Side-chain swaps in a minibinder against a bacterial toxin

The target was a bacterial toxin, or possibly one domain of it. Its binding site combined helical surface with loops whose backbone was open to hydrogen bonding.

Target sequence: MKTLSDTHVREVSRCPSPVTIWQTLLIRLLDQHYGLTLNDTPFADERVIEQHIEAGISLCDAVNFLVEKYALVRTDQPGFSTCPRSQLINSIDILRARRATGLMTRDNYRTVNNITLGKYPEAK

Starting binder, 86 residues: PNWIEAVKEAEELNEEGETLREQYIELIAIQYRVILRMLSEADPEKYERFKNGEDIDVDSISNRRIKIHLRNMKRIYAEYLELLAQ

The two are predicted to dock like this:
């Protein structure tokens, strides 16, 4: 049985932390579209994720910066393309990943939307 | 004046040149590590050969994800060799 380390109040969160939301979605997106694990990228380090969130970088932009910087290729399409634009993900891919991971519920929709769009003002 | 601008321009060109080579090296290393991981899961025999520096033929790979990443790594490596030849 896990115990949260909080000396004042133990509250049951209905929405995961911003870092956990990014981890969950990055794991899904990287595997689905590129066949990568989180550990194949700098996002294995939670501090890197926190820095992106604090900087107001959208999740989509974070993935696409990685794709462009490391010349990644999609593995979820027929054939092999060298066209740089065809390797990128878009906002529809983000929404599909949110749906597949349970991050599109009434309880979390607005919060997750803000976090993935880079509108979260502070990370803790 | 004019000598300060020349120094700044030379420093920018030098940093950009070294950064580009370092970027290609990092790109190749990332592809290599991903391919190694995938091979370790899918084809231990080719994993050992690749780990030891053998050039694996893309056409000998049946796993589509591995084939795509290997083809991409070889493309990036060819670009890197062209950069070195300049």
């Amino acid at each position: 049985m896990k115990t949260l380390s909080d000396t004042h109040v133990r509250e049951v969160s209905r929405c995961p932390s911003p870092v956990t939301i990014w981890q969950t979605l990055l794991i899904r997106l990287l595997d689905q579209h590129y066949g990568l694990t989180l550990n194949d990228t700098p996002f294995a380090d939670e501090r890197v994720i926190e820095q992106h969130i604090e900087a107001g970088i959208s999740l989509c932009d974070a993935v696409n910066f990685l794709v462009e910087k490391y010349a990644l290729v999609r593995t979820d399409q027929p054939g092999f393309s060298t066209c740089p634009r065809s390797q990128l993900i878009n906002s529809i891919d983000i929404l599909r990943a949110r749906r597949a991971t349970g991050l599109m519920t009434r309880d979390n929709y607005r919060t997750v939307n803000n976090i993935t769009l880079g509108k979260y003002p502070e990370a803790k | 004046p004019n000598w300060i601008e020349a120094v700044k321009e030379a420093e920018e060109l030098n940093e950009e040149g070294e950064t580009l080579r370092e970027q290609y090296i990092e790109l190749i290393a990332i592809q290599y590590r991903v391919i190694l991981r995938m091979l370790s899961e899918a084809d231990p025999e080719k994993y050992e050969r690749f780990k030891n520096g053998e050039d694996i033929d893309v056409d000998s790979i049946s796993n589509r994800r591995i084939k795509i990443h290997l083809r991409n790594m070889k493309r990036i490596y060819a670009e890197y060799l062209e950069l070195l030849a300049q």

Binder helix 2 lay against target Y70, A71 and the stretch from G35 to D40. Helix 4 reached target D31 and Y34 and followed the target loop from A71 to T82. All structures and outcomes here were computed, and none was measured. Each mutant was made from, and compared with, the best design so far, called the incumbent. Residues belong to the binder unless marked as the target's.

1. Swapping I to F at position 30 gave a far higher predicted affinity. On helix 2, isoleucine had rested against target Y70, and phenylalanine reached target L72 as well, probably because its ring filled this hydrophobic patch more fully. A salt bridge also appeared between E16 and target K69. This mutant became the incumbent.

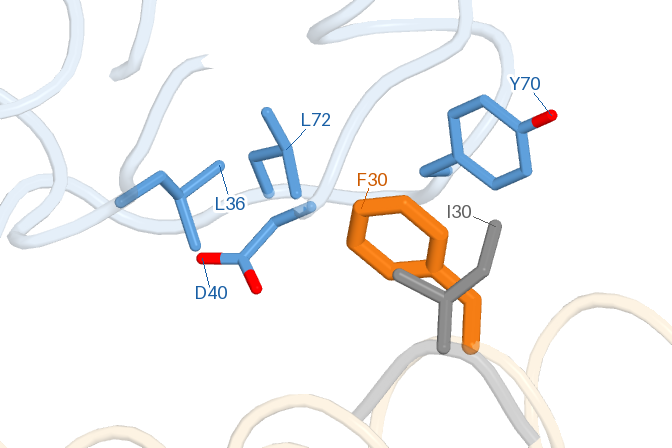
I to F at position 30, with the old side chain gray, the new one orange, and target L36, D40, Y70 and L72 blue. Only one of the repeated predictions is pictured each time, with dashes for its possible hydrogen bonds; the description keeps to bonds found in a majority of the models.

2. A mutant combining I to V at position 68, N to E at 72 and R to P at 75 ranked far worse. The original helix 4 residues had contacted target A71, V73, T75, F80 and T82, but the mutant could not be placed reliably. Proline may have disrupted the helix, although its effect was not isolated.

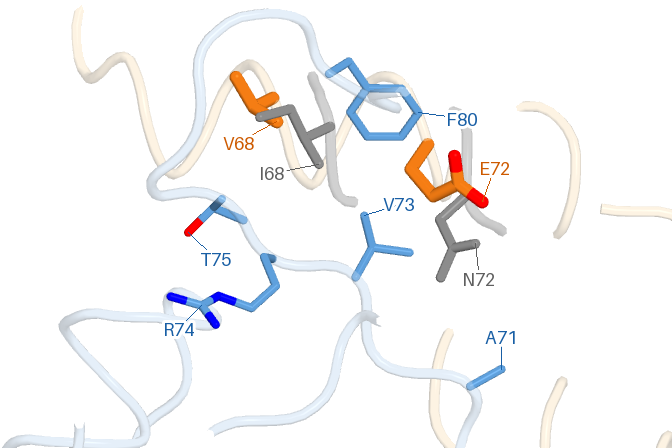
I to V at position 68 and N to E at 72, beside target A71, V73, T75 and F80.

3. With R to A at position 65, I to L at 68 and N to F at 72, the modelled interaction got much weaker. Alanine could not keep the salt bridge to target D31, nor phenylalanine the hydrogen bond to the backbone of target A71. Position 68 traded target T75 and F80 for V73, and the binder shifted. Any of the swaps could have contributed.

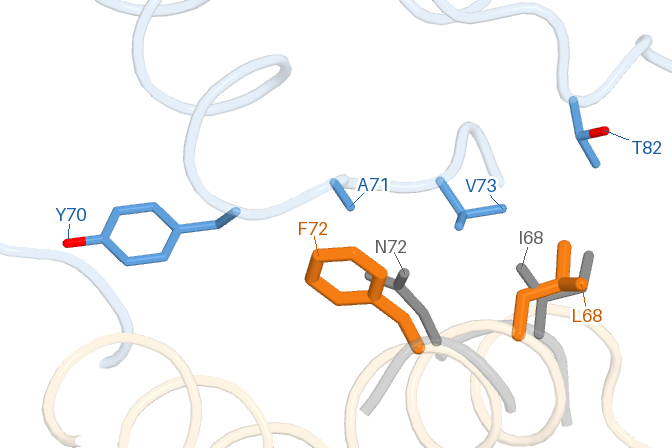
N to F at position 72 and I to L at 68 near target Y70, A71, V73 and T82, with the old binder laid onto the new pose.

4. Predicted affinity was lower after swapping E to W at position 16. Tryptophan in this binder loop lay against target K69 and Y70, which apparently did not compensate for losing the glutamate's salt bridge with that lysine.

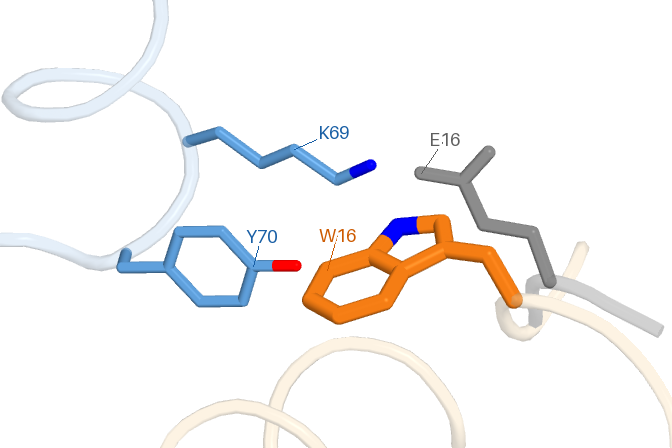
E to W at position 16, with target K69 and Y70.

5. Changing R to L at position 71 left the ranking about the same. Either side chain leaned on target F80, suggesting that this contact needed a hydrocarbon surface more than a charge. The incumbent kept R71.

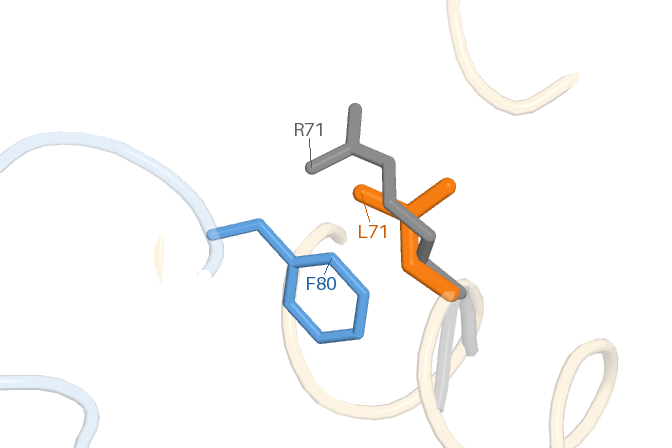
R to L at position 71, next to target F80.

6. The mutant with F to H at position 30, Q to W at 31 and I to Y at 68 was predicted to bind far worse. No dependable arrangement of the complex emerged. F30 and I68 had supplied nonpolar packing, and Q31 a hydrogen bond to the backbone of target Y70, so added polarity and crowding were both plausible causes.

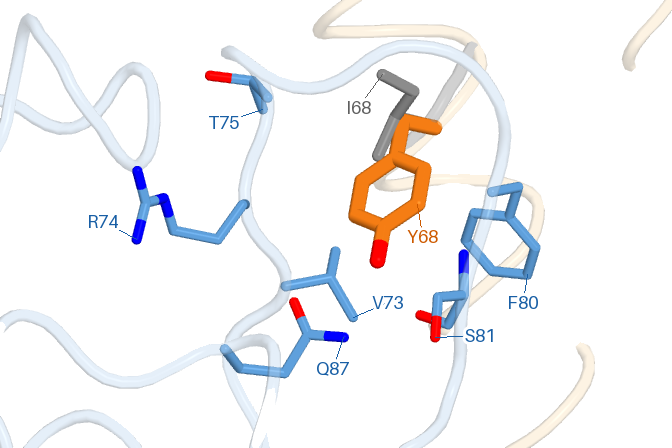
I to Y at position 68 near target V73, T75 and F80, with the mutant laid onto the earlier design's pose.

7. Swapping M to N at position 38 weakened the modelled interaction. Methionine had only grazed target G35, and asparagine just brushed target T37 and D40. Yet the binder moved, and Q31 and R37 lost their hydrogen bonds to the target backbone. Methionine may therefore have helped to seat helix 2.

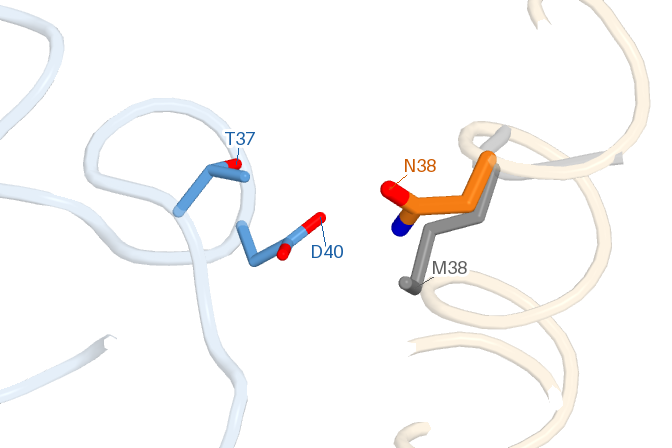
M to N at position 38 beside target T37 and D40, with the old binder laid onto the new pose.

8. Predicted affinity was essentially unchanged by F to Y at position 30. The ring still met target Y70 and L72, and tyrosine added a hydrogen bond to the backbone of target D40, while R37 lost contact with target T37. The shared aromatic ring seemed to be what mattered. F30 was retained.

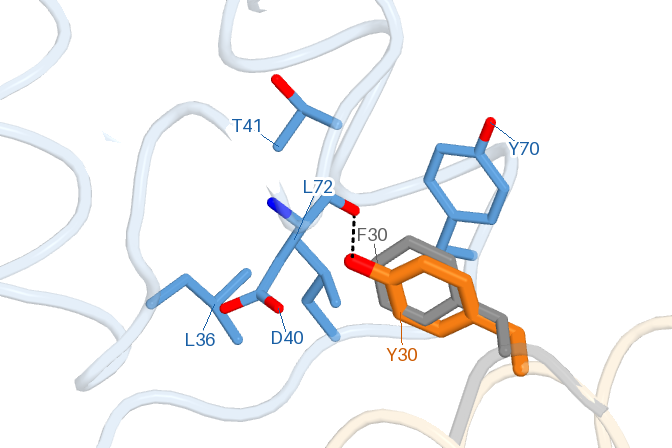
F to Y at position 30, among target L36, D40, T41, Y70 and L72.

9. Together, L to S at position 27, F to V at 30 and R to N at 37 ranked far worse. The old residues had covered target Y70, A71 and L72 and formed a salt bridge with target D40. Shorter side chains probably removed much of helix 2's grip, but the mutant's placement was too uncertain to show this.

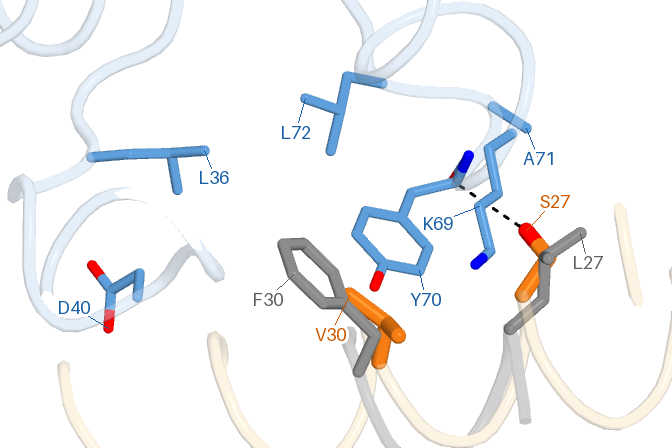
L to S at position 27 and F to V at 30, facing target D40, Y70, A71 and L72.

10. The single swap of N to Y at position 72 made predicted affinity much lower. Tyrosine still bonded to the backbone of target A71, but it no longer touched target F80, and Q31 lost its bond to target Y70. The large ring may have been hard to accommodate so close to the target backbone.

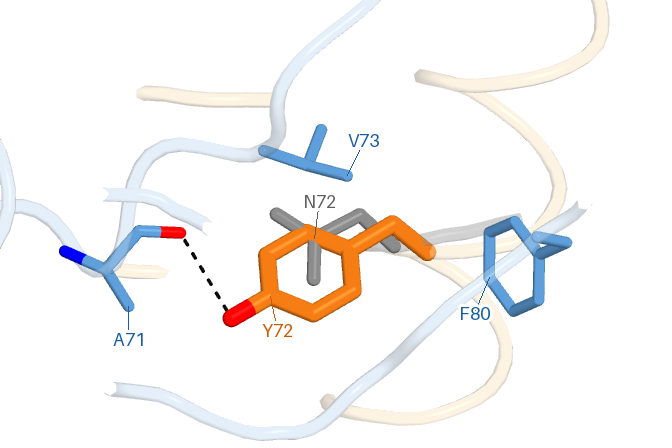
N to Y at position 72, with target A71, V73 and F80.

11. With L to I at position 27, the design was predicted to bind better. Isoleucine met target Y70 and A71 as leucine had, but F30 gained contact with target D40, and Q31 a hydrogen bond to the backbone of target A71. Branching nearer the main chain may have let the helix settle more snugly. The new incumbent carried I27 and F30.

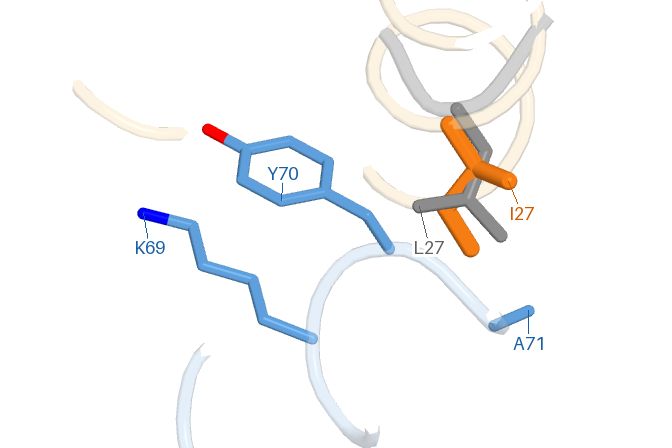
L to I at position 27, beside target K69, Y70 and A71.

12. Changing N to I at position 72 produced a mutant that ranked worse. Isoleucine sat against target A71, V73 and F80 but could not make asparagine's hydrogen bond to the target backbone. The contacts just gained by F30 and Q31 also disappeared. Nonpolar packing seemed a poor substitute for a small amide here.

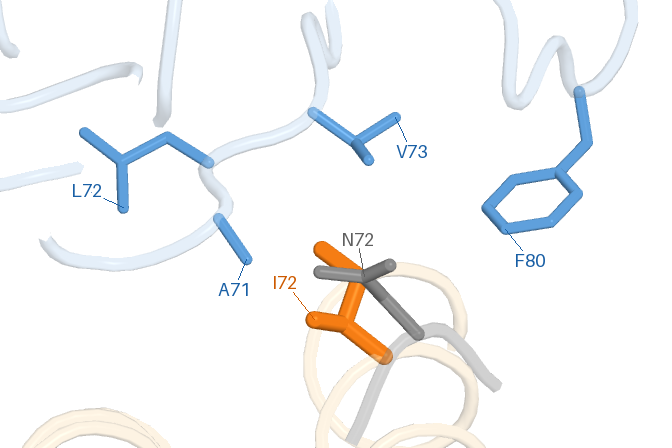
N to I at position 72, with target A71, L72, V73 and F80.

13. The modelled interaction became far weaker with S to R at position 40, H to N at 69 and N to Q at 72. Position 40 had no lasting target contact before or after. N69 lacked histidine's bond to the backbone of target Y34, while Q72 kept the bond to target A71. Elsewhere, E16 parted from target K69, and I27 from target A71. Glutamine's extra length may have disturbed the fit, but no swap was isolated here.

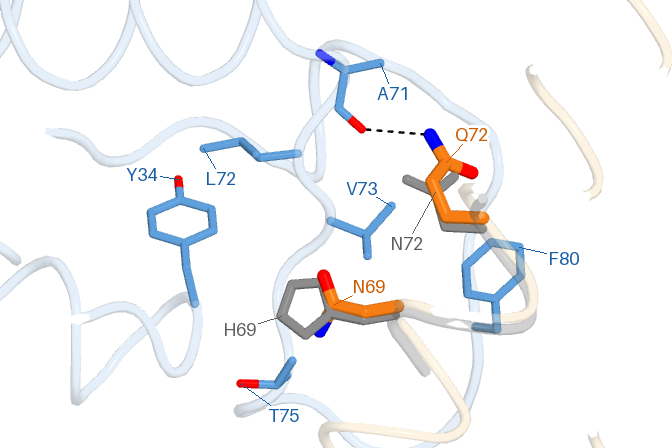
N to Q at position 72 and H to N at 69, near target Y34, A71, V73 and T75.

14. Combining E to G at position 15, K to A at 67 and I to K at 76 raised predicted affinity. In the binder loop, the backbone of G15 formed a hydrogen bond with target K69, and E16 lost its salt bridge to that lysine. Position 67 still had no steady target contact, and K76 touched target A71 as isoleucine had. Glycine's flexibility may have helped, but the credit belonged to the whole set, which passed into the incumbent.

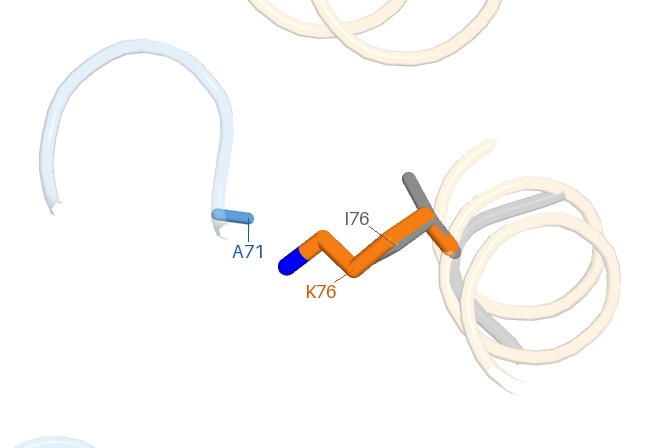
I to K at position 76, next to target A71.

15. Swapping R to S at position 64 made little difference to the ranking. Arginine had hydrogen-bonded to the backbone of target T75, Q77 and G79, whereas serine made no persistent contact. The contacts did not explain this tolerance. R64 stayed.

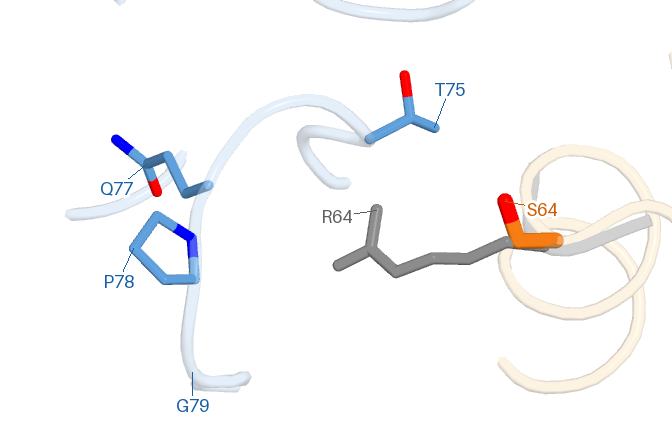
R to S at position 64, with target T75, Q77, P78 and G79.

16. A mutant carrying G to D at position 15, I to H at 68 and R to V at 71 was predicted to bind worse. D15 lacked the bond to target K69, while V71 still touched target F80. H68 remained against target T75 and F80 and added bonds to the backbone of target Q77 and G79. Burying a polar ring may have cost more than those bonds returned, though the other swaps could also have been responsible.

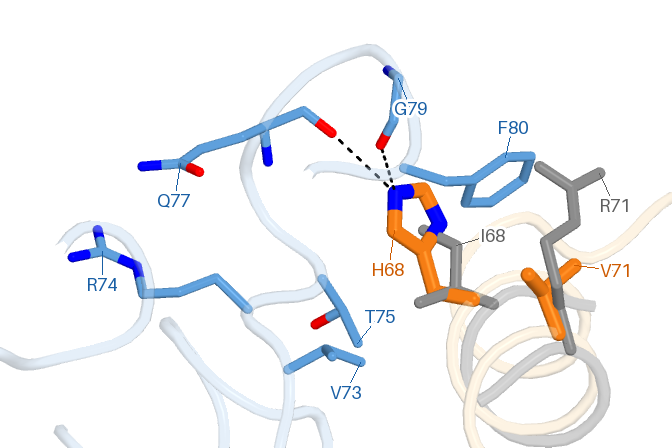
I to H at position 68 and R to V at 71, along target T75, Q77, G79 and F80.

17. After E to Q at position 26, the modelled interaction was about as strong as before. Glutamate had skimmed target Y70, and glutamine lightly touched target K69 too. G15 lost its bond to that lysine, suggesting that the bond was not essential. The swap was not kept.

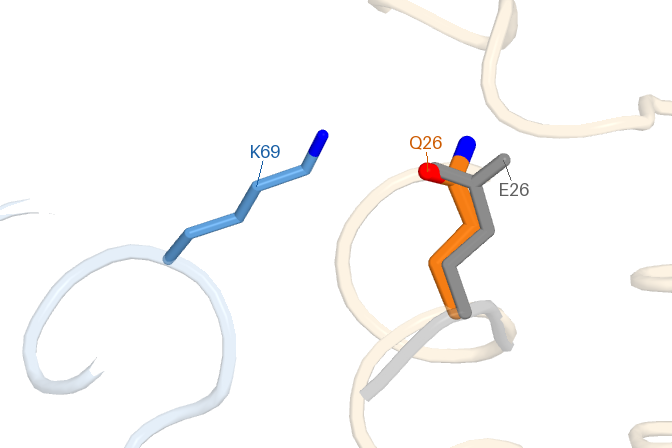
E to Q at position 26, near target K69.

18. On its own, H to N at position 69 ranked about level with the incumbent and was not adopted. Histidine's bond to the backbone of target Y34 and its packing against target T75 gave way to glancing contacts. This pointed to the other swaps, or the combination, as the problem in mutant 13, although the incumbent had changed since then.

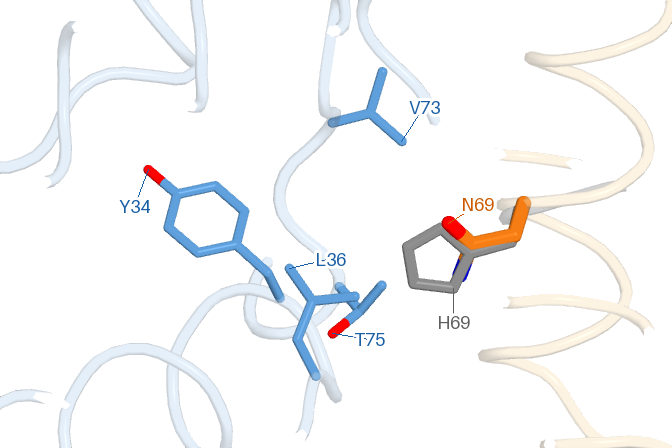
H to N at position 69, with target Y34, L36, V73 and T75.

The best design overall was mutant 14, which ranked far better than the start and had a confidently predicted interface. It differed from the start by carrying G15, I27, F30, A67 and K76.

Final sequence: PNWIEAVKEAEELNGEGETLREQYIEIIAFQYRVILRMLSEADPEKYERFKNGEDIDVDSISNRRIAIHLRNMKRKYAEYLELLAQ

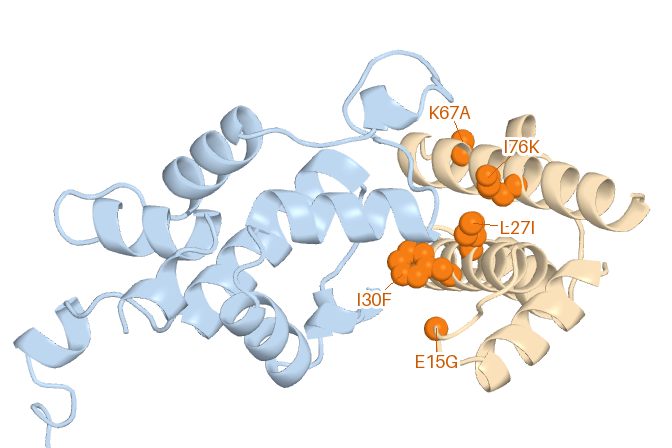
The whole final complex, with the target pale blue, the binder pale orange and the side chains that differ from the start as orange spheres.

On helix 2, the predictions favored phenylalanine or tyrosine at position 30 against target Y70 and L72, and isoleucine over leucine at 27. Around them, Q31 bonded to the target backbone, V34 covered target L36, and R37 paired with target D40, although none of these was tested alone. On helix 4, they favored a small hydrogen-bonding amide, N72, at the backbone of target A71. A positive R65 opposite target D31, a nonpolar I68 against target T75 and F80, and the set of G15, A67 and K76 were supported only by combined swaps.

Positions 26, 64, 69 and 71 each tolerated the single swap tried, so a visible contact was not always a necessary one. The predictions argued against a bulky or purely nonpolar residue at 72, tryptophan at 16, asparagine at 38, and replacing several central interface residues at once.